Substitutions in a minibinder designed against a Deltaproteobacteria methyltransferase

The target is a methyltransferase, possibly a single domain of it, from a Deltaproteobacteria bacterium.

Target sequence: MAEHQGRSARDGDPESGVQGPVRYAHNDYTEQSGPQRVRDLLGEEAERLLLGRFAVINVWKPIRGPVEQAPLAVCDARTIRPEDFVSTDLRYRDRTGEIYSLRWSPIHTWFYFPRMSADEAMLLKCFDSEPGRARFTAHSAFDDPGSPPDAPVRESIEVRTLAFFLAK

Starting binder sequence: MVKKTEDGFELTITFDIKDEDTGEELTLTFIFTNEDFGPEPDEPLLLVVNAYLNYKGKTYTVSFTIYVN

In silico complex, binder last:
């Protein structure tokens, strides 16, 4: 069962380096906040880079397997309708970010790697500026009832990438 | 650090950390290839990378910009 919006929005800041598992279904960027991230990060050069295609690609993997606590799941994009994404402001002490929360639906299909190993990785495309491409990946951590009560804390690497495909 | 390969590129990310349980200084190295970023038909020219390592309850960050081509 994916956790629905309605809980504190303090967790899940994609700009934060200190982040535990995020237990509500979301995509890190919206139509508006994707380009805004580029502007926030790259300043004056952002407008030139925004003339071309860019994507936000996030690779997540454990550094010590198997994952036995708070596994990460992704929702099959083919089962998500655009209206299932709800723009949600997350208020942080020093800024407000905008993400998509995913409205629960019984037709959504979720995938995860049981006991995910360090040889496995999840790819999360959180934004793509090119029309007609897959643009968002809804994801959530969840509490697996099969987890041992003393499961070790997840240890992982997350590589967040702004990829620019410059014109010409 | 990025290196071009015959089929794409190889990205090496290194964290220098201190294990607070043992006091040991560690260098942890992670290698990613273009395959780890999925079946992308277009090759990017510029990557802005923020990597986050969660190790023994702490988060370590490395950030850099690379030109792939």

Every structure described here, and every gain, loss or neutral effect, is a computational estimate rather than a measurement.

The variant F30→M/A51→F/L53→K scores far below the starting design, which remains the current lead. Originally, binder F30 rests against target I63 and I157, and binder L53 also meets I63. A lysine beside this nonpolar patch may be unfavorable, but the variant cannot be placed reliably on the target, so the cause is uncertain.

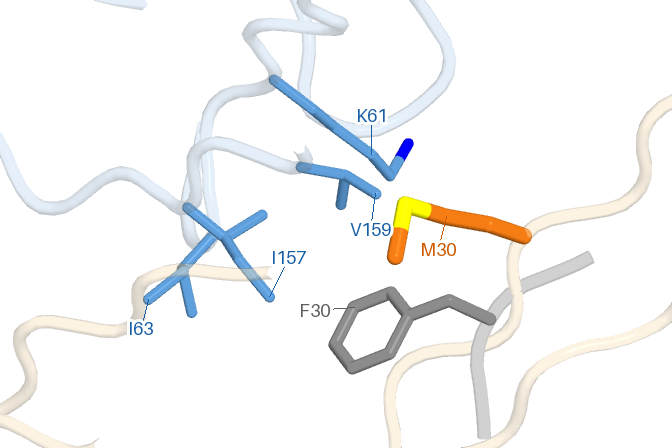
F30→M near target K61, I63, I157 and V159, with the old side chain gray, the new one orange and target residues blue. These views use one predicted model apiece and draw its polar contacts as dashes; a bond that most other predictions lack is treated as absent in the text.

P44→Y/L47→M/A51→H/K56→N is predicted to be very harmful. In the current lead, binder P44 lies against target F165, and binder L47 against target T161 and A163. Larger residues at binder positions 44 and 51 might crowd the interface, although no dependable complex is available to show this.

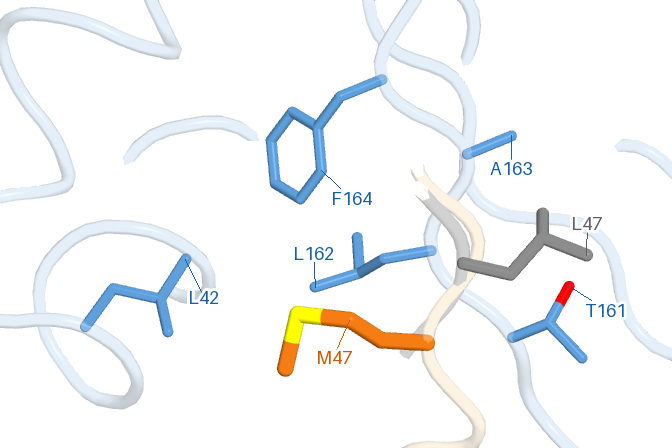
L47→M beside target T161, L162 and A163.

For G38→D/N50→E/N54→K, the predicted effect is negative. Binder D38 and E50 form salt bridges with target R133 and R37, respectively, while binder K54 keeps only a backbone hydrogen bond to target S156. The binder shifts, and its I13, F30 and F32 lose contact with target V159, I63 and K61, respectively. Other packing forms, so the contacts do not clearly explain the decline.

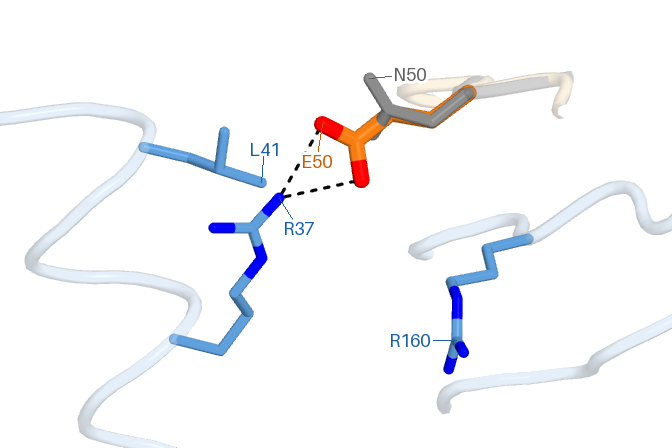
N50→E with target R37, L41 and R160.

By the model, F32→V/L45→S/V49→Q/Y55→E is much less likely to bind. Binder F32 normally spans target V59, K61, I157 and V159, while binder L45 and Y55 meet target L166 and I63. Smaller or more polar replacements plausibly remove too much hydrophobic surface, but no trustworthy arrangement emerges to check this.

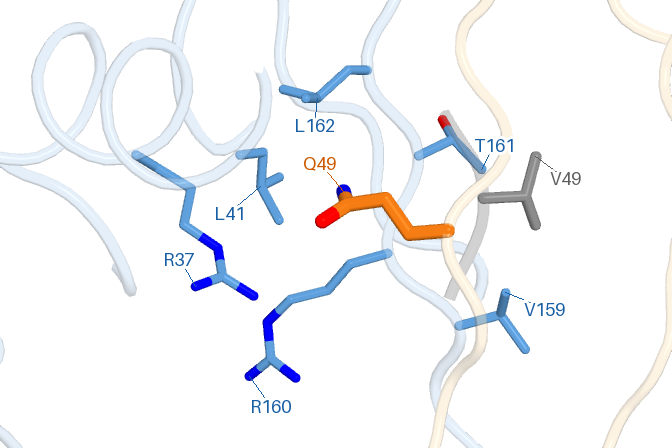
V49→Q near target V159, R160 and T161.

L28→F/E43→Q/V49→S/N54→K scores above the starting design and becomes the current lead. The larger ring of binder F28 reaches target I63, where leucine made no lasting contact. Binder Q43 lies against target F165 and hydrogen-bonds to the backbone of target L166. Binder S49 offers a hydroxyl, which valine lacks, and hydrogen-bonds to target T161. Binder K54 bonds to the backbone of target Q19 while staying paired with target S156. Any of these may contribute.

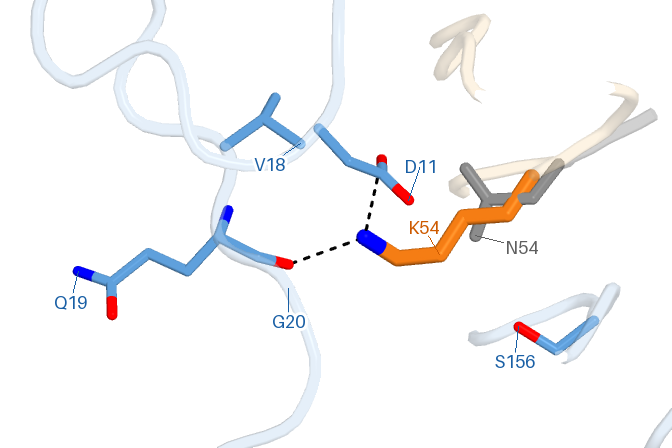
N54→K with target V18, Q19 and S156.

Predicted binding is far weaker with F28→M/K56→E/G57→E. Binder M28 touches target K61 and I157 as well as I63, but the binder moves, and its I13, F30 and F37 each lose packing. Binder E56 retains the backbone bond to target E155, and binder E57 makes no persistent contact. Repulsion from that target glutamate or loss of the aromatic ring could be responsible.

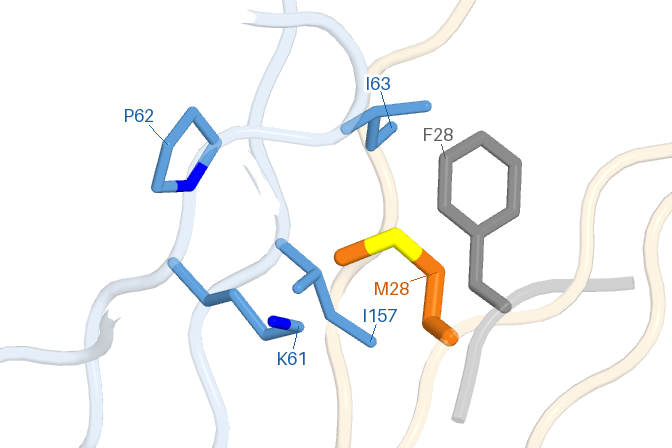
F28→M near target K61, I63 and I157, with the old binder superimposed on the new pose.

The variant L46→F/Y60→F/T65→I scores below the current lead. Binder L46 nestles among target L49, F164 and L166 and pairs with the F164 backbone. Phenylalanine exchanges all of this for contact with target A163 as the binder shifts, suggesting that the ring fits poorly. The other substituted positions have little or no target contact.

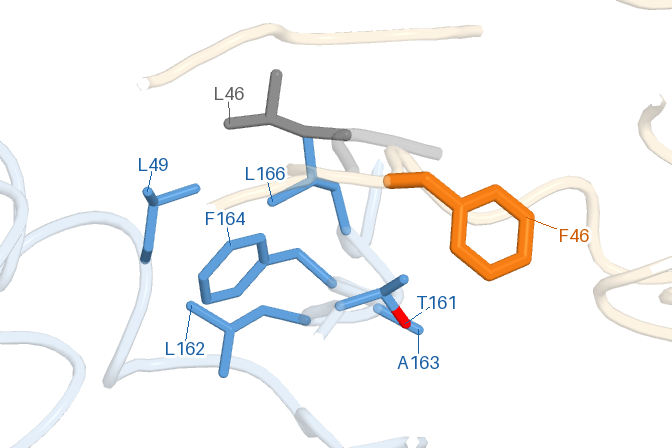
L46→F among target L49, A163, F164 and L166.

F28→M/Q43→A/L53→H/T61→S has a strongly negative predicted effect. It replaces binder F28 and L53, both of which cover target I63, and removes the amide that bonds to target L166. Poorer coverage of I63 is a possible cause, but the model settles on no credible binding geometry.

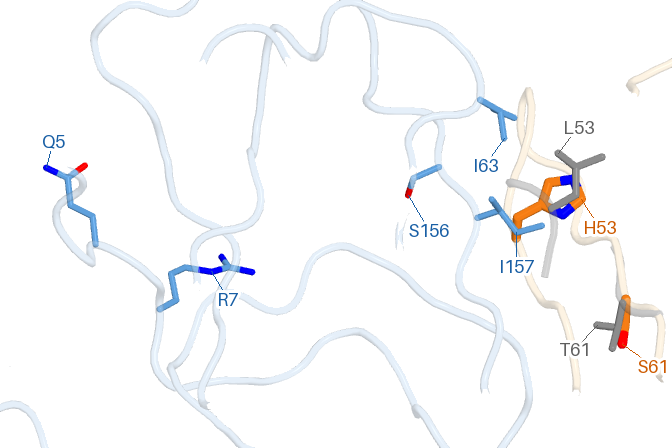
L53→H/T61→S with target Q5, R7, I63 and I157.

T29→S/L46→F/T59→S/T65→I is predicted to be harmful. Binder F46 again gives up leucine's contacts for target A163 in a displaced complex, and binder S59 loses threonine's contact with target V18. The repeat points toward position 46, although T65→I is present both times and cannot be excluded.

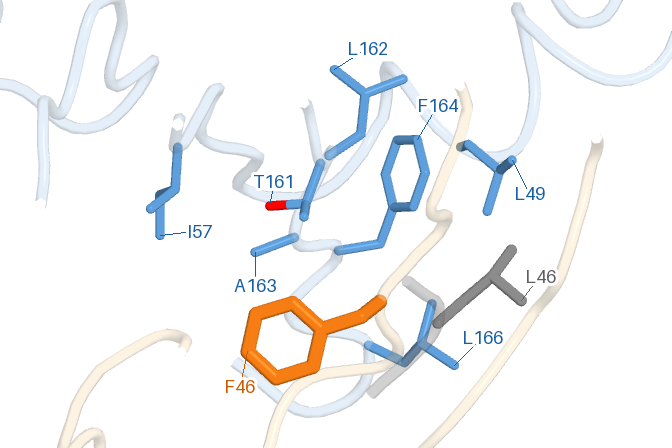
L46→F near target L49, I57, A163 and F164.

With E35→D/V48→I/K58→A/F64→M, predicted binding is weaker. Binder I48 keeps valine's contacts with target L42 and L162, and binder M64 reaches target H4. Elsewhere, binder I13 and F32 leave target V159, and binder F30 leaves target I63. This repacking may be costly, but new contacts also form, and no single substitution explains the result.

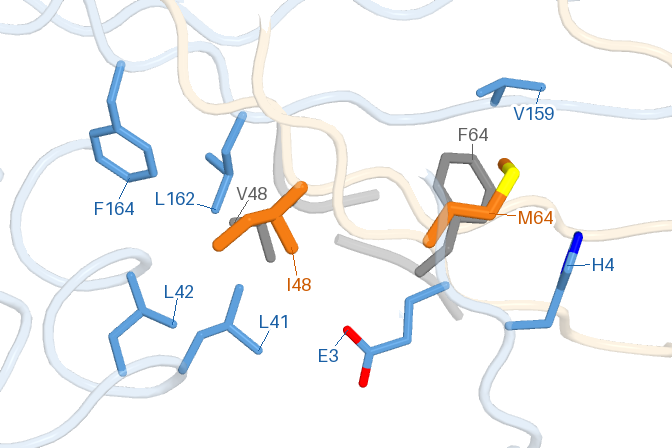
V48→I/F64→M with target H4, L42, V159 and L162.

E40→Y/N50→A/Y55→A scores about level with the current lead and is not carried forward. Binder Y40 lies against target R53 and F165 and hydrogen-bonds to target E130, whereas glutamate only grazed target R133. Binder A50 preserves backbone pairing with target R160, and binder A55 touches target E155. The binder also shifts, taking its F28 and F30 off target I63, so gains and losses may cancel.

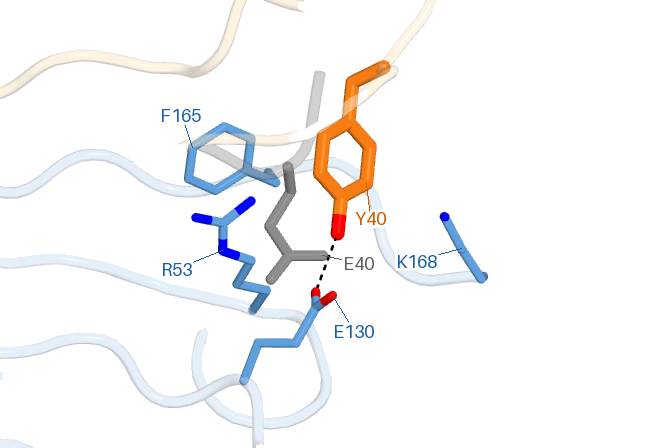
E40→Y near target R53, E130 and F165, with the old binder superimposed on the new pose.

F15→Y/Q43→E/L47→Y is predicted to be harmless but brings no gain, and the current lead stands. Binder Y15 still meets target I157, and binder Y47 still meets target T161 and A163, suggesting room for tyrosine at both sites. Binder E43 loses glutamine's bond to target L166, perhaps offset by a new salt bridge between binder D42 and target R133.

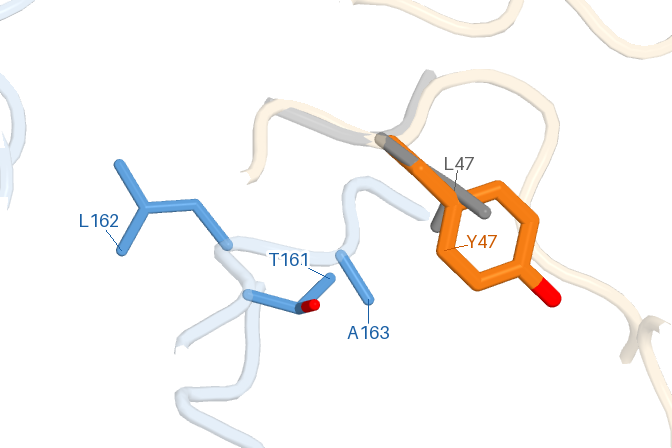
L47→Y beside target T161, L162 and A163.

The model rates I13→M/N50→Q/K54→N as less likely to bind. Binder M13 only brushes target V159, against which isoleucine sat firmly. Binder N54 regains a hydrogen bond to target S156 but lacks the longer lysine's bond to target Q19. Either loss could matter, whereas binder Q50 keeps the same backbone pairing with target R160.

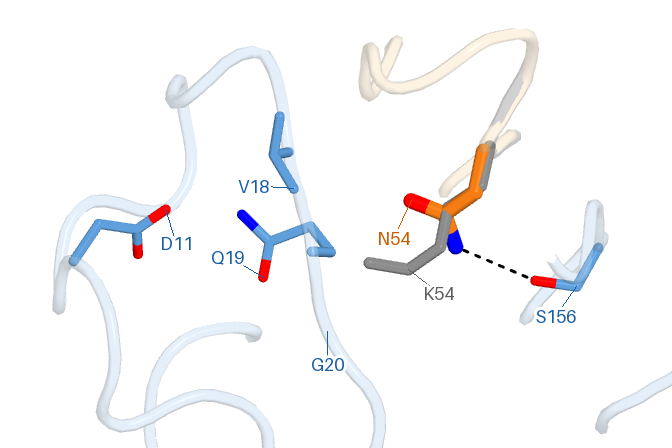
K54→N with target V18, Q19 and S156.

The predicted effect of V48→M/N50→K/Y52→W/F64→N is negative. Binder M48 adds contact with target F164, binder K50 bonds to the backbone of target E15, and binder W52 extends beyond target R160 onto E15, G17 and E158. These gains do not explain the outcome. Binder F64 hardly reaches the target, so a polar replacement might instead disturb the binder's own fold.

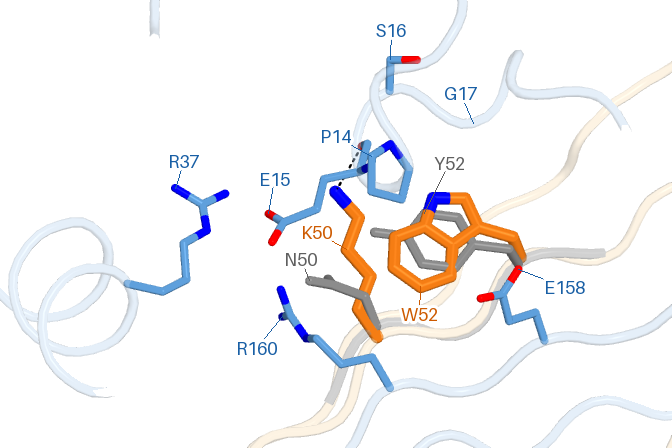
Y52→W/N50→K near target E15, G17, E158 and R160.

E25→I/G38→D/N50→Q is predicted to be helpful and becomes the current lead. Where glycine made no stable contact, binder D38 forms a salt bridge with target R133 and a backbone hydrogen bond to target R53. Binder Q50, longer than asparagine, reaches target R37, while binder I25 stays off the interface. G38→D and N50→Q each appeared earlier in lower-scoring variants, so any benefit seems to depend on the accompanying substitutions.

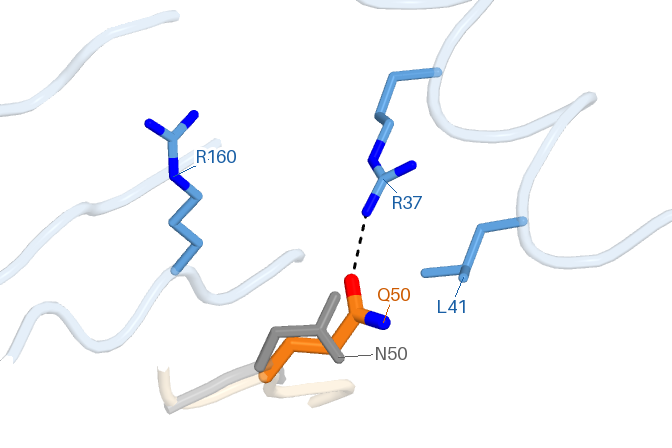
N50→Q with target R37, L41 and R160.

F30→V/P44→S/L46→I/K54→Y scores below the current lead. Binder F30 spans target V59, K61, I157 and V159, but the smaller valine reaches only V59. Binder S44 loses packing against target L166, binder I46 no longer meets target L49, and binder Y54 lacks the bond to target Q19. Backbone pairing at these three positions survives, which suggests that the cost lies in the side chains.

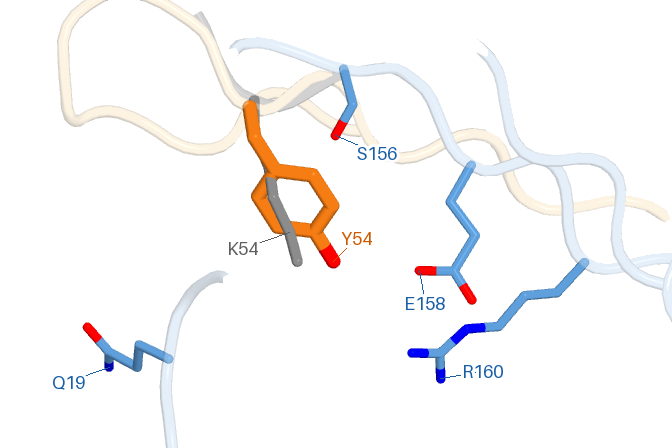
K54→Y near target Q19, S156 and E158.

Predicted binding is much weaker for F28→I/L45→V/V48→L. Binder I28 retains contact with target I63 and I157, as does binder V45 with target F165. Binder L48 gains target L42 and F164, while binder L46 loses target L49 and L166. The larger residue at 48 may displace L46, although these modest changes do not fully explain so large a decline.

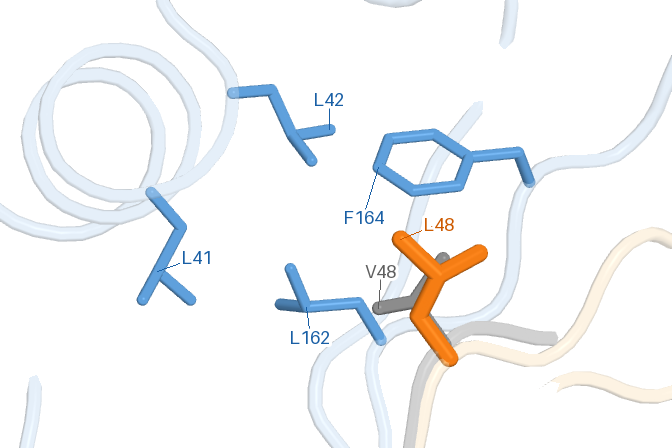
V48→L among target L41, L42, L162 and F164.

The best design overall carries E25→I/L28→F/G38→D/E43→Q/V49→S/N50→Q/N54→K. It scores above the starting design, and its interface is predicted with confidence.

Final binder sequence: MVKKTEDGFELTITFDIKDEDTGEILTFTFIFTNEDFDPEPDQPLLLVSQAYLKYKGKTYTVSFTIYVN

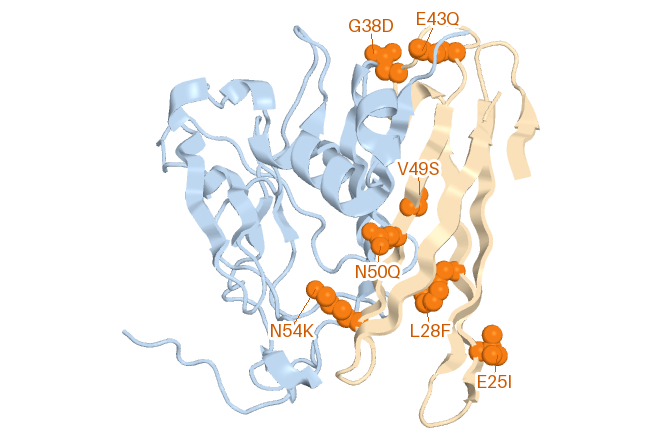
The whole final complex, with the target pale blue, the binder pale orange and side chains that differ from the start as orange spheres.

The predictions favor a binder strand, from L46 to K54, whose backbone pairs with target F164, L162, R160, E158 and S156. Alongside it, they favor large hydrophobic side chains, namely binder F28, F30, F32 and L53, over target V59, I63, I157 and V159. Leucine at binder 46 suits target L49, F164 and L166, with a compact valine nearby at binder 48.

The favored polar groups, all introduced in combination, are an acid at binder 38 for target R133, a small hydroxyl at 49 for target T161, glutamines at 43 and 50 for target L166 and R37, and lysine at 54 for target Q19. Binder positions 15, 40 and 47 appear to tolerate tyrosine. The predictions argue against smaller or polar residues over the hydrophobic patch, phenylalanine at binder 46, extra bulk at 48 and acids at 56 and 57, though none is tested alone. Added contacts do not by themselves ensure stronger predicted binding, particularly when existing packing is lost.